User: How does this starting design sit on its target, a SWIM-type domain-containing protein?

Target: MQGSNEQLKRICDKIRRDKGLGRGTTAKLSALFGDRATRALEAVRRRKVKKYVYQPSGRERWVVVGRSREYMVLPDAEYCTCEDFYFQVVNGVVPHCYHILAQKIAEALKGYDLIREDDSMYEFLSKEW

Binder: RIEELVEEFKKLVKEMVKEAKNGKFKSKRAKIKFLKRFYQAMRRIFRRIALEPNTEEEIKKFKKVINMYREAVKKIRKLLKK

Predicted starting complex, target first:
Amino acid sequence: MQGSNEQLKRICDKIRRDKGLGRGTTAKLSALFGDRATRALEAVRRRKVKKYVYQPSGRERWVVVGRSREYMVLPDAEYCTCEDFYFQVVNGVVPHCYHILAQKIAEALKGYDLIREDDSMYEFLSKEW
Amino acid sequence: RIEELVEEFKKLVKEMVKEAKNGKFKSKRAKIKFLKRFYQAMRRIFRRIALEPNTEEEIKKFKKVINMYREAVKKIRKLLKK
Repeated sequence: MQGSNEQLKRICDKIRRDKGLGRGTTAKLSALFGDRATRALEAVRRRKVKKYVYQPSGRERWVVVGRSREYMVLPDAEYCTCEDFYFQVVNGVVPHCYHILAQKIAEALKGYDLIREDDSMYEFLSKEW
Repeated sequence: RIEELVEEFKKLVKEMVKEAKNGKFKSKRAKIKFLKRFYQAMRRIFRRIALEPNTEEEIKKFKKVINMYREAVKKIRKLLKK
């Protein structure tokens, strides 16, 4: 788990430097994270990663749009509202859920939609997470 | 606010650890049902806590709560073993 986090940071740094995903980088992601990497890359490619900035507070929230619902990610805490986080990630079975992977990759690629909202919408929108 | 929710979380963990210690689980299925109930209870309170952080300091507090949850899961799983 610790080693995969450090390798993910290095991979994201390389993505930022390259401003893209090379075949070698994609292969490393798949080797480290398996199917979760595949799902994360698909989510990024399909523009499922959103960054919300709420005004006037400046509150920022990352959201990954799933098949039936939305999932909130707090990247600095390596947290996601998904079930995979609460059971598999916390138990150390996997290092990250695909939503966290998707957020990290999207951030590095700048492959996310920036959405500005009023603070008044936060309570409403956050109910879905 | 986050402090109030964290205290609620700690209280719930204590109660469910106590229930696991005192529980007479008749089957593997009963242990699995308890673990699922614990997981759902933790998820409900954690989602409320997760809405609060905005500053770096608040994120650090939330990371500590994640660690408390991780330790609680370990403890519960040990108590349900055999």

Advisor: The binder's second and third helices lie against target Tyr79, Tyr86 and their neighbours, while the connecting loop meets target Arg59 and Arg61. All structures and binding outcomes here are computational predictions, not measurements. Each round makes substitutions in the template, the best binder so far, and compares the result with it.

User: The first round changes phenylalanine 46, resting on target Tyr79 and Tyr86, to tyrosine, and valine 73, near Val90 and Asn91, to tryptophan. What is the binding consequence?

Advisor: Greatly reduced predicted binding. Trp73 reaches target Asn91, but Tyr46 loses Tyr79. Either the hydroxyl or the bulky indole may fit poorly.

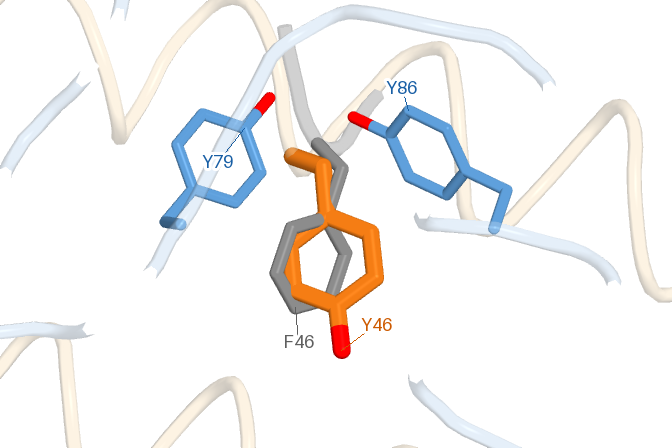
Phenylalanine 46 (gray) to tyrosine (orange), with target Tyr79 and Tyr86 (blue). Dashes in these pictures mark polar contacts in a single prediction; the discussion ignores those that don't recur across predictions.

User: Leucine 51 contacts target Arg61, Tyr122, Ser126 and Trp129; phenylalanine 62 covers Leu74, Ala77 and Tyr79. How do leucine 51 to alanine and phenylalanine 62 to serine alter recognition?

Advisor: Predicted recognition worsens sharply. The binder has no reliable placement, probably because two hydrophobic anchors shrink at once.

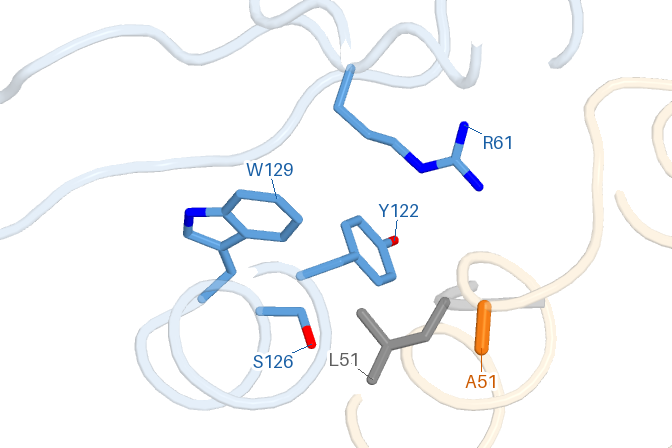
Leucine 51 to alanine, with target Arg61, Tyr122, Ser126 and Trp129.

User: Alanine 50 touches target Tyr79, and proline 53's backbone hydrogen-bonds to Arg61. For tighter binding, is alanine 50 to isoleucine with proline 53 to lysine worth synthesizing?

Advisor: No, predicted binding is much worse. Ile50 adds contacts, including target Met72 and Leu74, but Lys53 makes no lasting ones and binder Arg43 loses its salt bridge to Glu83. Extra bulk may displace the helix.

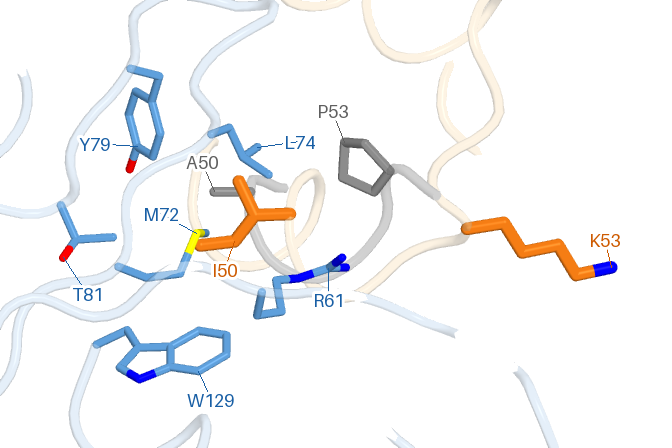
Alanine 50 to isoleucine and proline 53 to lysine, with target Arg61, Met72, Leu74 and Tyr79.

User: What follows from glutamate 52, grazing target Arg59 and Arg61, to alanine, plus phenylalanine 62, on Leu74, Ala77 and Tyr79, to tyrosine?

Advisor: Much weaker predicted binding. Ala52's backbone bonds to target Arg61, but Tyr62 keeps only Tyr79, suggesting that this nonpolar patch resists a hydroxyl.

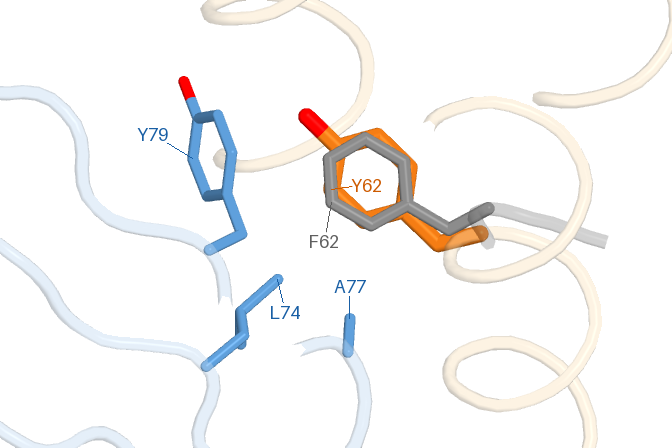
Phenylalanine 62 to tyrosine, with target Leu74, Ala77 and Tyr79.

User: Tyrosine 39 lies against target Glu83, Tyr86 and Phe87; arginine 47 bonds to Trp129's backbone near Arg69. How do tyrosine 39 to aspartate and arginine 47 to lysine affect recognition?

Advisor: Predicted recognition is essentially unchanged, so the template stays. Asp39 retains only target Phe87, while Lys47 preserves the hydrogen bond. Neither original side chain seems indispensable.

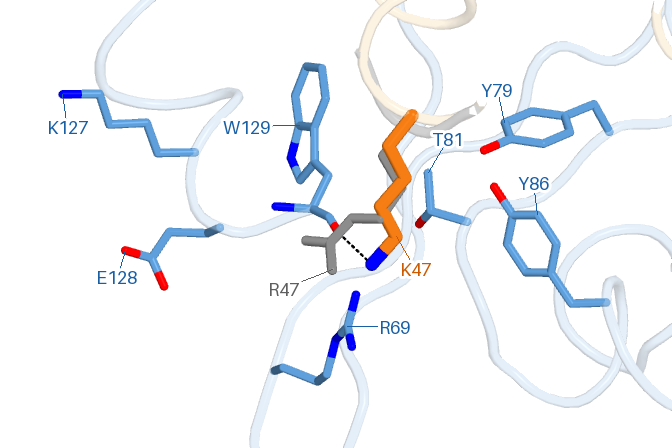
Arginine 47 to lysine, with target Arg69 and Trp129.

User: Is leucine 51 to isoleucine with proline 53 to tyrosine worth making? Both backbones bond to target Arg61, and the leucine rests on Ser126 and Trp129.

Advisor: No, it is predicted to bind less well. Tyr53 keeps its bond; Ile51 keeps the packing but loses target Arg61. Branching near the backbone may disturb the fit.

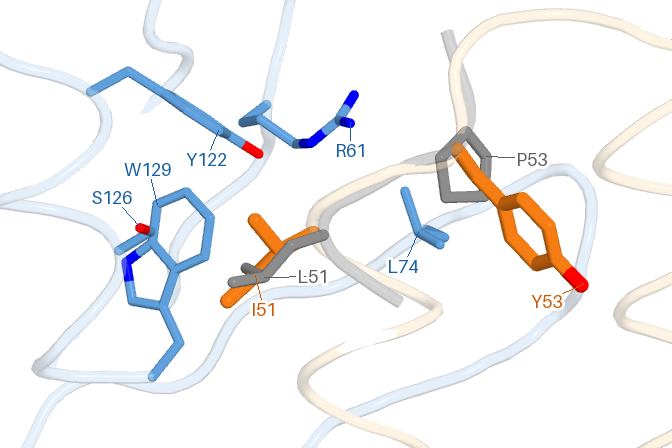
Leucine 51 to isoleucine and proline 53 to tyrosine, with target Arg61, Tyr122 and Trp129.

User: What about arginine 47, bonded to target Trp129, to glutamate, and asparagine 54, against Arg59, to glutamine?

Advisor: Reduced predicted binding. Gln54 still meets target Arg59, but Glu47 cannot donate the hydrogen bond to Trp129. That loss may outweigh removing the repulsion from target Arg69.

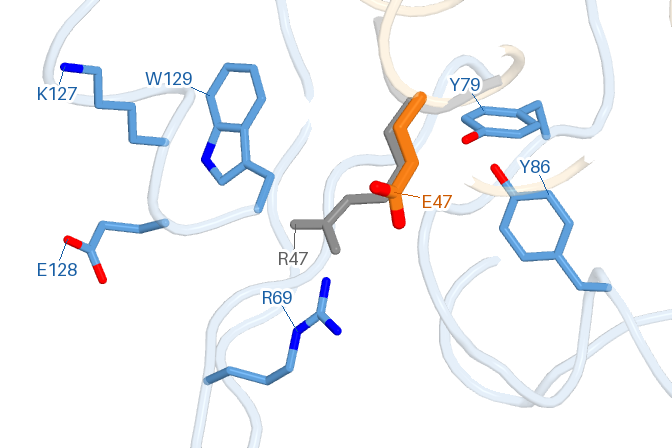
Arginine 47 to glutamate, with target Arg69 and Trp129.

User: Tyrosine 39 touches target Glu83, Tyr86 and Phe87; arginine 43 pairs with Glu83 near Arg69. How do tyrosine 39 to histidine and arginine 43 to lysine alter recognition?

Advisor: Predicted recognition improves, making this the template. His39 hydrogen-bonds to target Asn91 and Tyr86's backbone and touches Phe87 and Val90. Lys43 keeps the salt bridge without approaching positively charged Arg69. Either could help.

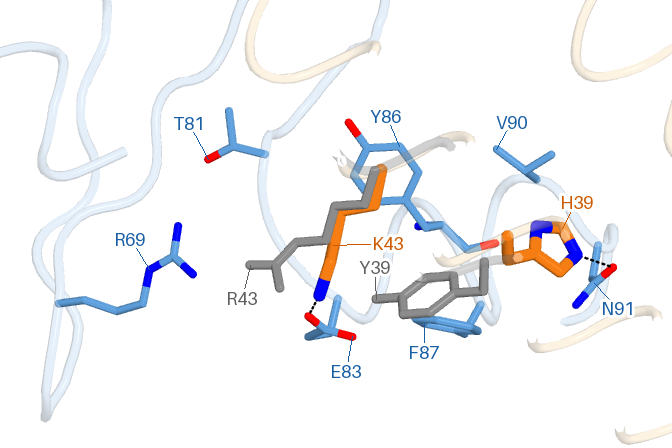
Tyrosine 39 to histidine and arginine 43 to lysine, with target Arg69, Glu83, Tyr86 and Asn91.

User: Should I synthesize lysine 36, skimming target Phe87, to glutamate, with isoleucine 59, against Asp76, to leucine?

Advisor: Likely yes: predicted binding improves, and both substitutions join the template. Glu36 only brushes target Phe87, as Leu59 does Leu74. Binder Ile66 regains target Phe85, but the contacts offer little explanation.

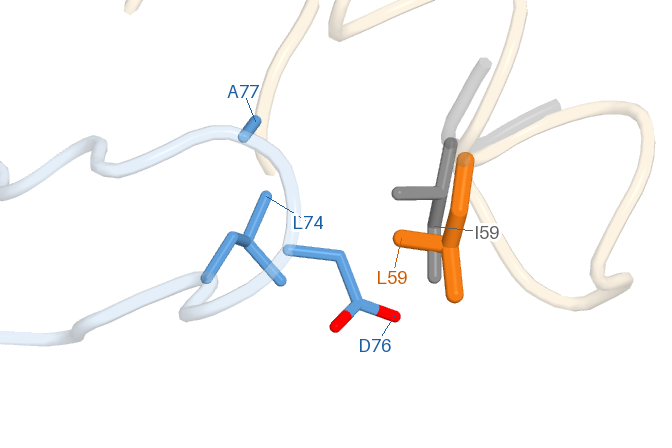
Isoleucine 59 to leucine, with target Leu74 and Asp76.

User: What results from histidine 39, bonded to target Tyr86 and Asn91, to lysine, and alanine 50, on Tyr79, to aspartate?

Advisor: Greatly reduced predicted binding, with no dependable docking position. Losing histidine's bonds or forcing a charge against the target's aromatic ring could be responsible.

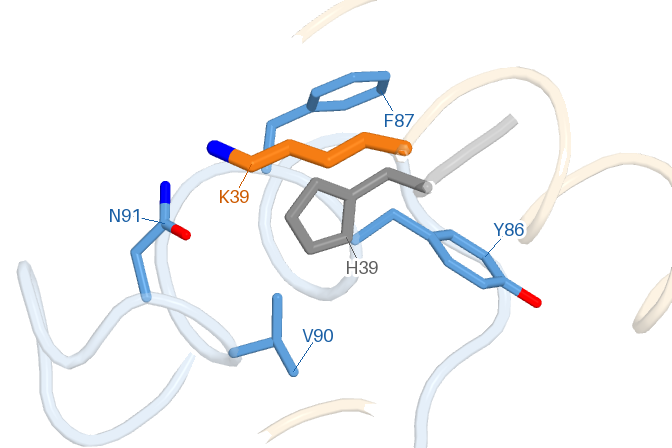
Histidine 39 to lysine, with target Tyr86, Phe87, Val90 and Asn91.

User: How does recognition respond to methionine 42, just reaching target Tyr86, to phenylalanine, and proline 53, backbone-bonded to Arg61, to valine?

Advisor: It worsens greatly in the prediction. Val53 keeps the bond and adds target Leu74, but Phe42 finds no stable partner and binder His39 loses Val90 and Asn91. The new ring may shift that end of the interface.

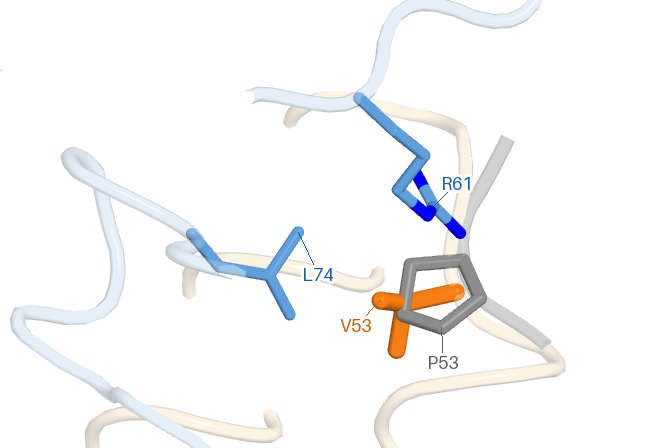
Proline 53 to valine, with target Arg61 and Leu74.

User: Is phenylalanine 46, on target Tyr79 and Tyr86, to tyrosine worth making alongside arginine 70, loosely beside Phe85 and Val90, to glutamine?

Advisor: No, its predicted binding is far weaker. Tyr46 keeps both partners and Gln70 meets target Val90, but binder His39 loses some packing. Both Tyr46 variants fare badly, hinting that a buried hydroxyl is costly.

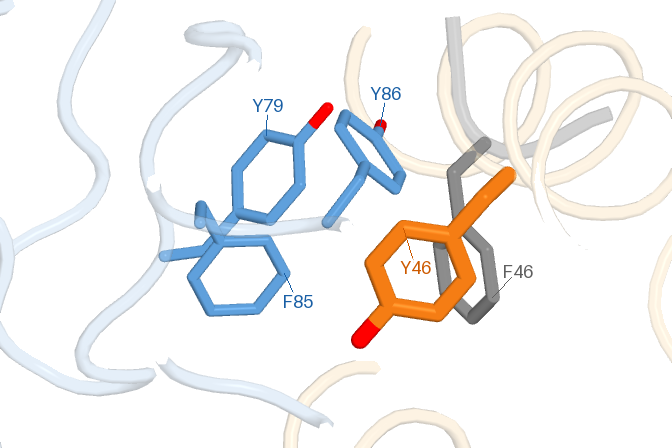
Phenylalanine 46 to tyrosine, with target Tyr79, Phe85 and Tyr86.

User: What is the effect of lysine 43, salt-bridged to target Glu83, to asparagine, plus glutamate 52, grazing Arg59 and Arg61, to tyrosine?

Advisor: Weaker predicted binding. Tyr52 remains peripheral, while neutral Asn43 touches only target Tyr86. The missing salt bridge is a likely cause.

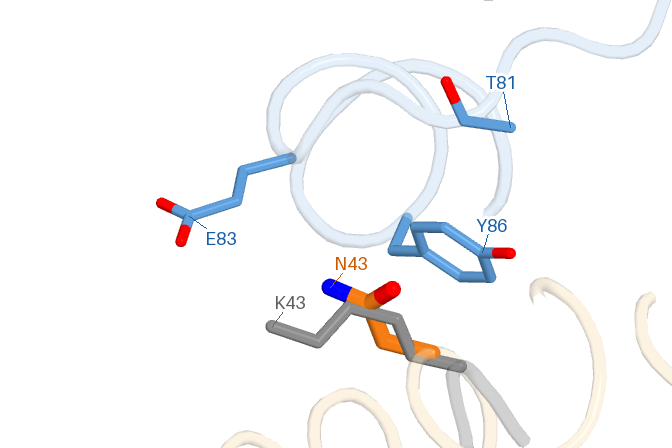
Lysine 43 to asparagine, with target Glu83 and Tyr86.

User: How do asparagine 54, against target Arg59, to serine and valine 73, against Val90, to isoleucine change recognition?

Advisor: Predicted recognition deteriorates greatly. Ser54 scarcely reaches target Arg59. Ile73 adds Asn91 while binder His39 loses its bond there, suggesting crowding.

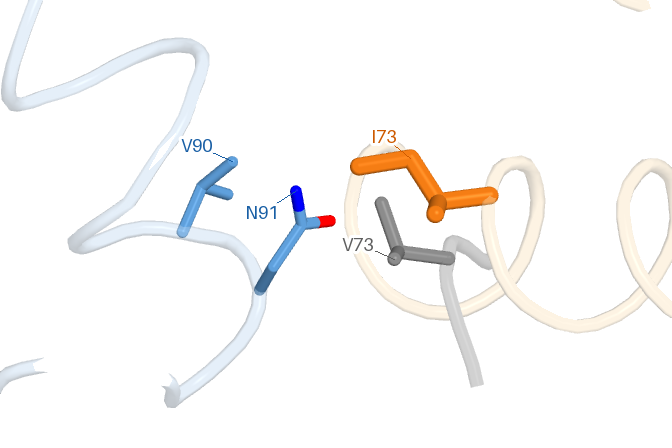
Valine 73 to isoleucine, with target Val90 and Asn91.

User: Would lysine 43, paired with target Glu83, to tyrosine, and arginine 70, near Phe85 and Val90, to threonine merit synthesis?

Advisor: No, predicted binding is far worse. Tyr43 rests on target Tyr86, and Thr70 hardly reaches Val90. A ring apparently cannot replace the charge pair.

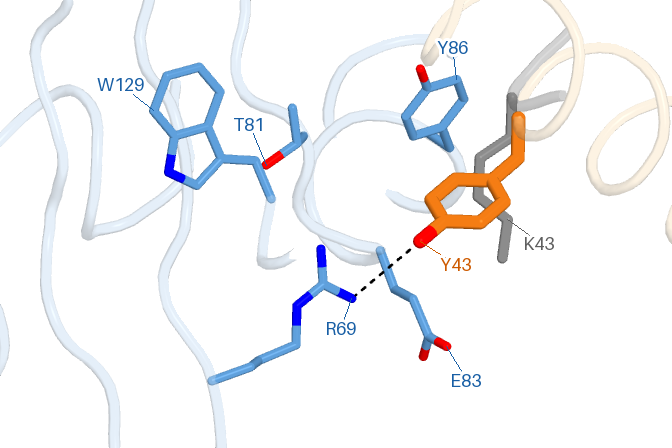
Lysine 43 to tyrosine, with target Glu83 and Tyr86.

User: What comes of alanine 50, on target Tyr79, to leucine, and phenylalanine 62, over Leu74, Ala77 and Tyr79, to lysine?

Advisor: Greatly reduced predicted binding. Leu50 adds target Leu74, but Lys62 nearly loses the patch, and backbone bonds to Arg61 and Tyr86 disappear. Both bulk and charge may be unwelcome here.

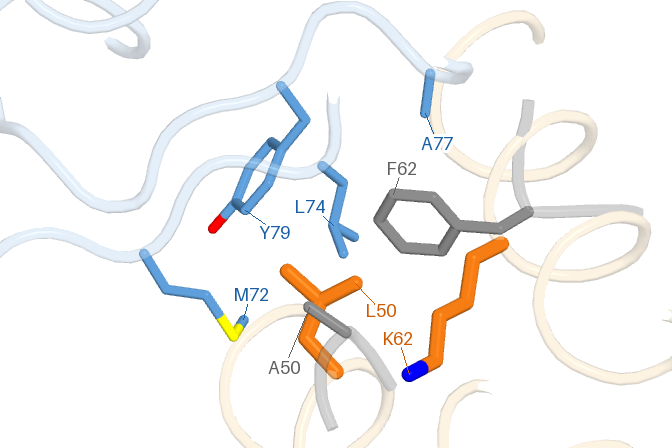
Alanine 50 to leucine and phenylalanine 62 to lysine, with target Leu74, Ala77 and Tyr79.

User: Arginine 70 skims target Phe85 and Val90, and arginine 77 skims Asn91. How do arginine 70 to tyrosine and arginine 77 to glutamine alter recognition?

Advisor: Predicted recognition improves, and this becomes the template. Tyr70 settles on target Phe85 and Val90, and Gln77 hydrogen-bonds to Asn91's backbone. Both plausibly firm up loose contacts.

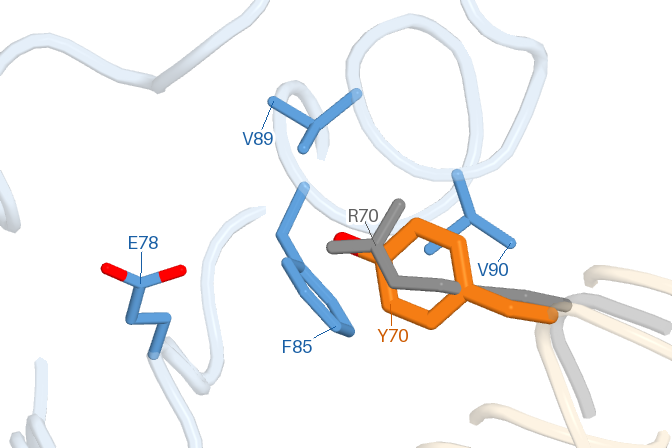
Arginine 70 to tyrosine, with target Phe85 and Val90.

User: Is glutamate 52, near target Arg59 and Arg61, to aspartate worth making with isoleucine 66, on Ala77 and Tyr79, to serine?

Advisor: No, predicted binding is weaker. Asp52's backbone bonds to target Arg59, but Ser66 loses Tyr79 and only brushes Ala77, likely leaving a hydrophobic gap.

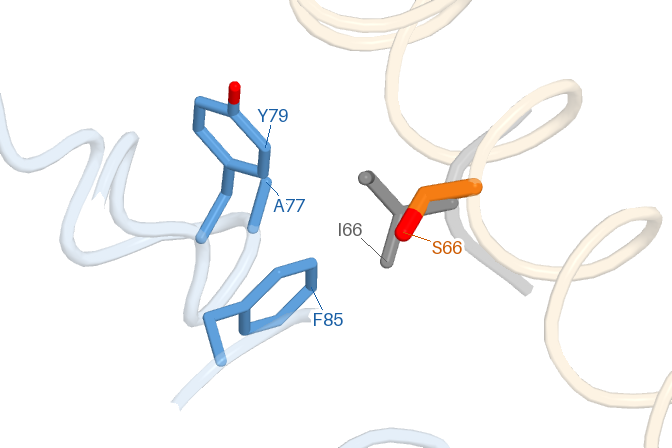
Isoleucine 66 to serine, with target Ala77 and Tyr79.

User: Which design is best overall, and what does this target want?

Advisor: The best carries Glu36, His39, Lys43, Leu59, Tyr70 and Gln77. Its interface is confidently modelled, and its predicted binding is far better than the starting design's.

Final binder: RIEELVEEFKKLVKEMVKEAKNGKFKSKRAKIKFLERFHQAMKRIFRRIALEPNTEEELKKFKKVINMYYEAVKKIQKLLKK

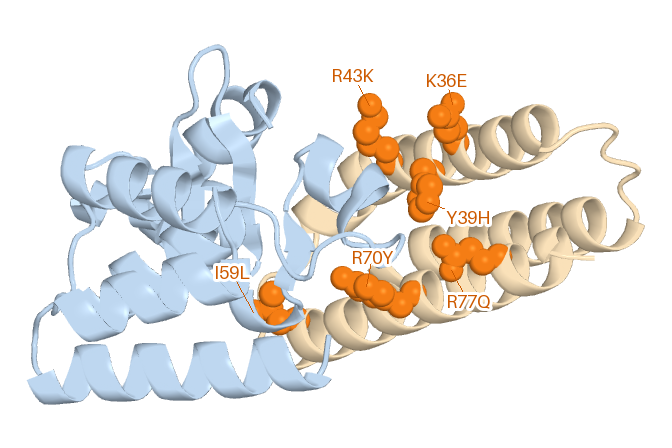
The final complex, with the target pale blue, the binder pale orange and substituted side chains as orange spheres.

Substitutions came in pairs, so individual preferences remain inferences. The predictions favor a hydrophobic centre, with binder Phe46, Phe62, Ile66 and a small Ala50 around target Tyr79, and binder Leu51 against Trp129. Backbone bonds from binder positions 50, 51 and 53 hold target Arg61.

Around that centre, they favor histidine at 39 for target Tyr86 and Asn91, a positive charge at 43 for Glu83, and a hydrogen-bond donor at 47 for Trp129's backbone. Binder Tyr70 suits target Phe85 and Val90, and binder Gln77 suits Asn91.

They disfavor added polarity at binder positions 46, 62 and 66, larger side chains at 50 and 73, and replacing Leu51 or Pro53, even when new contacts appear.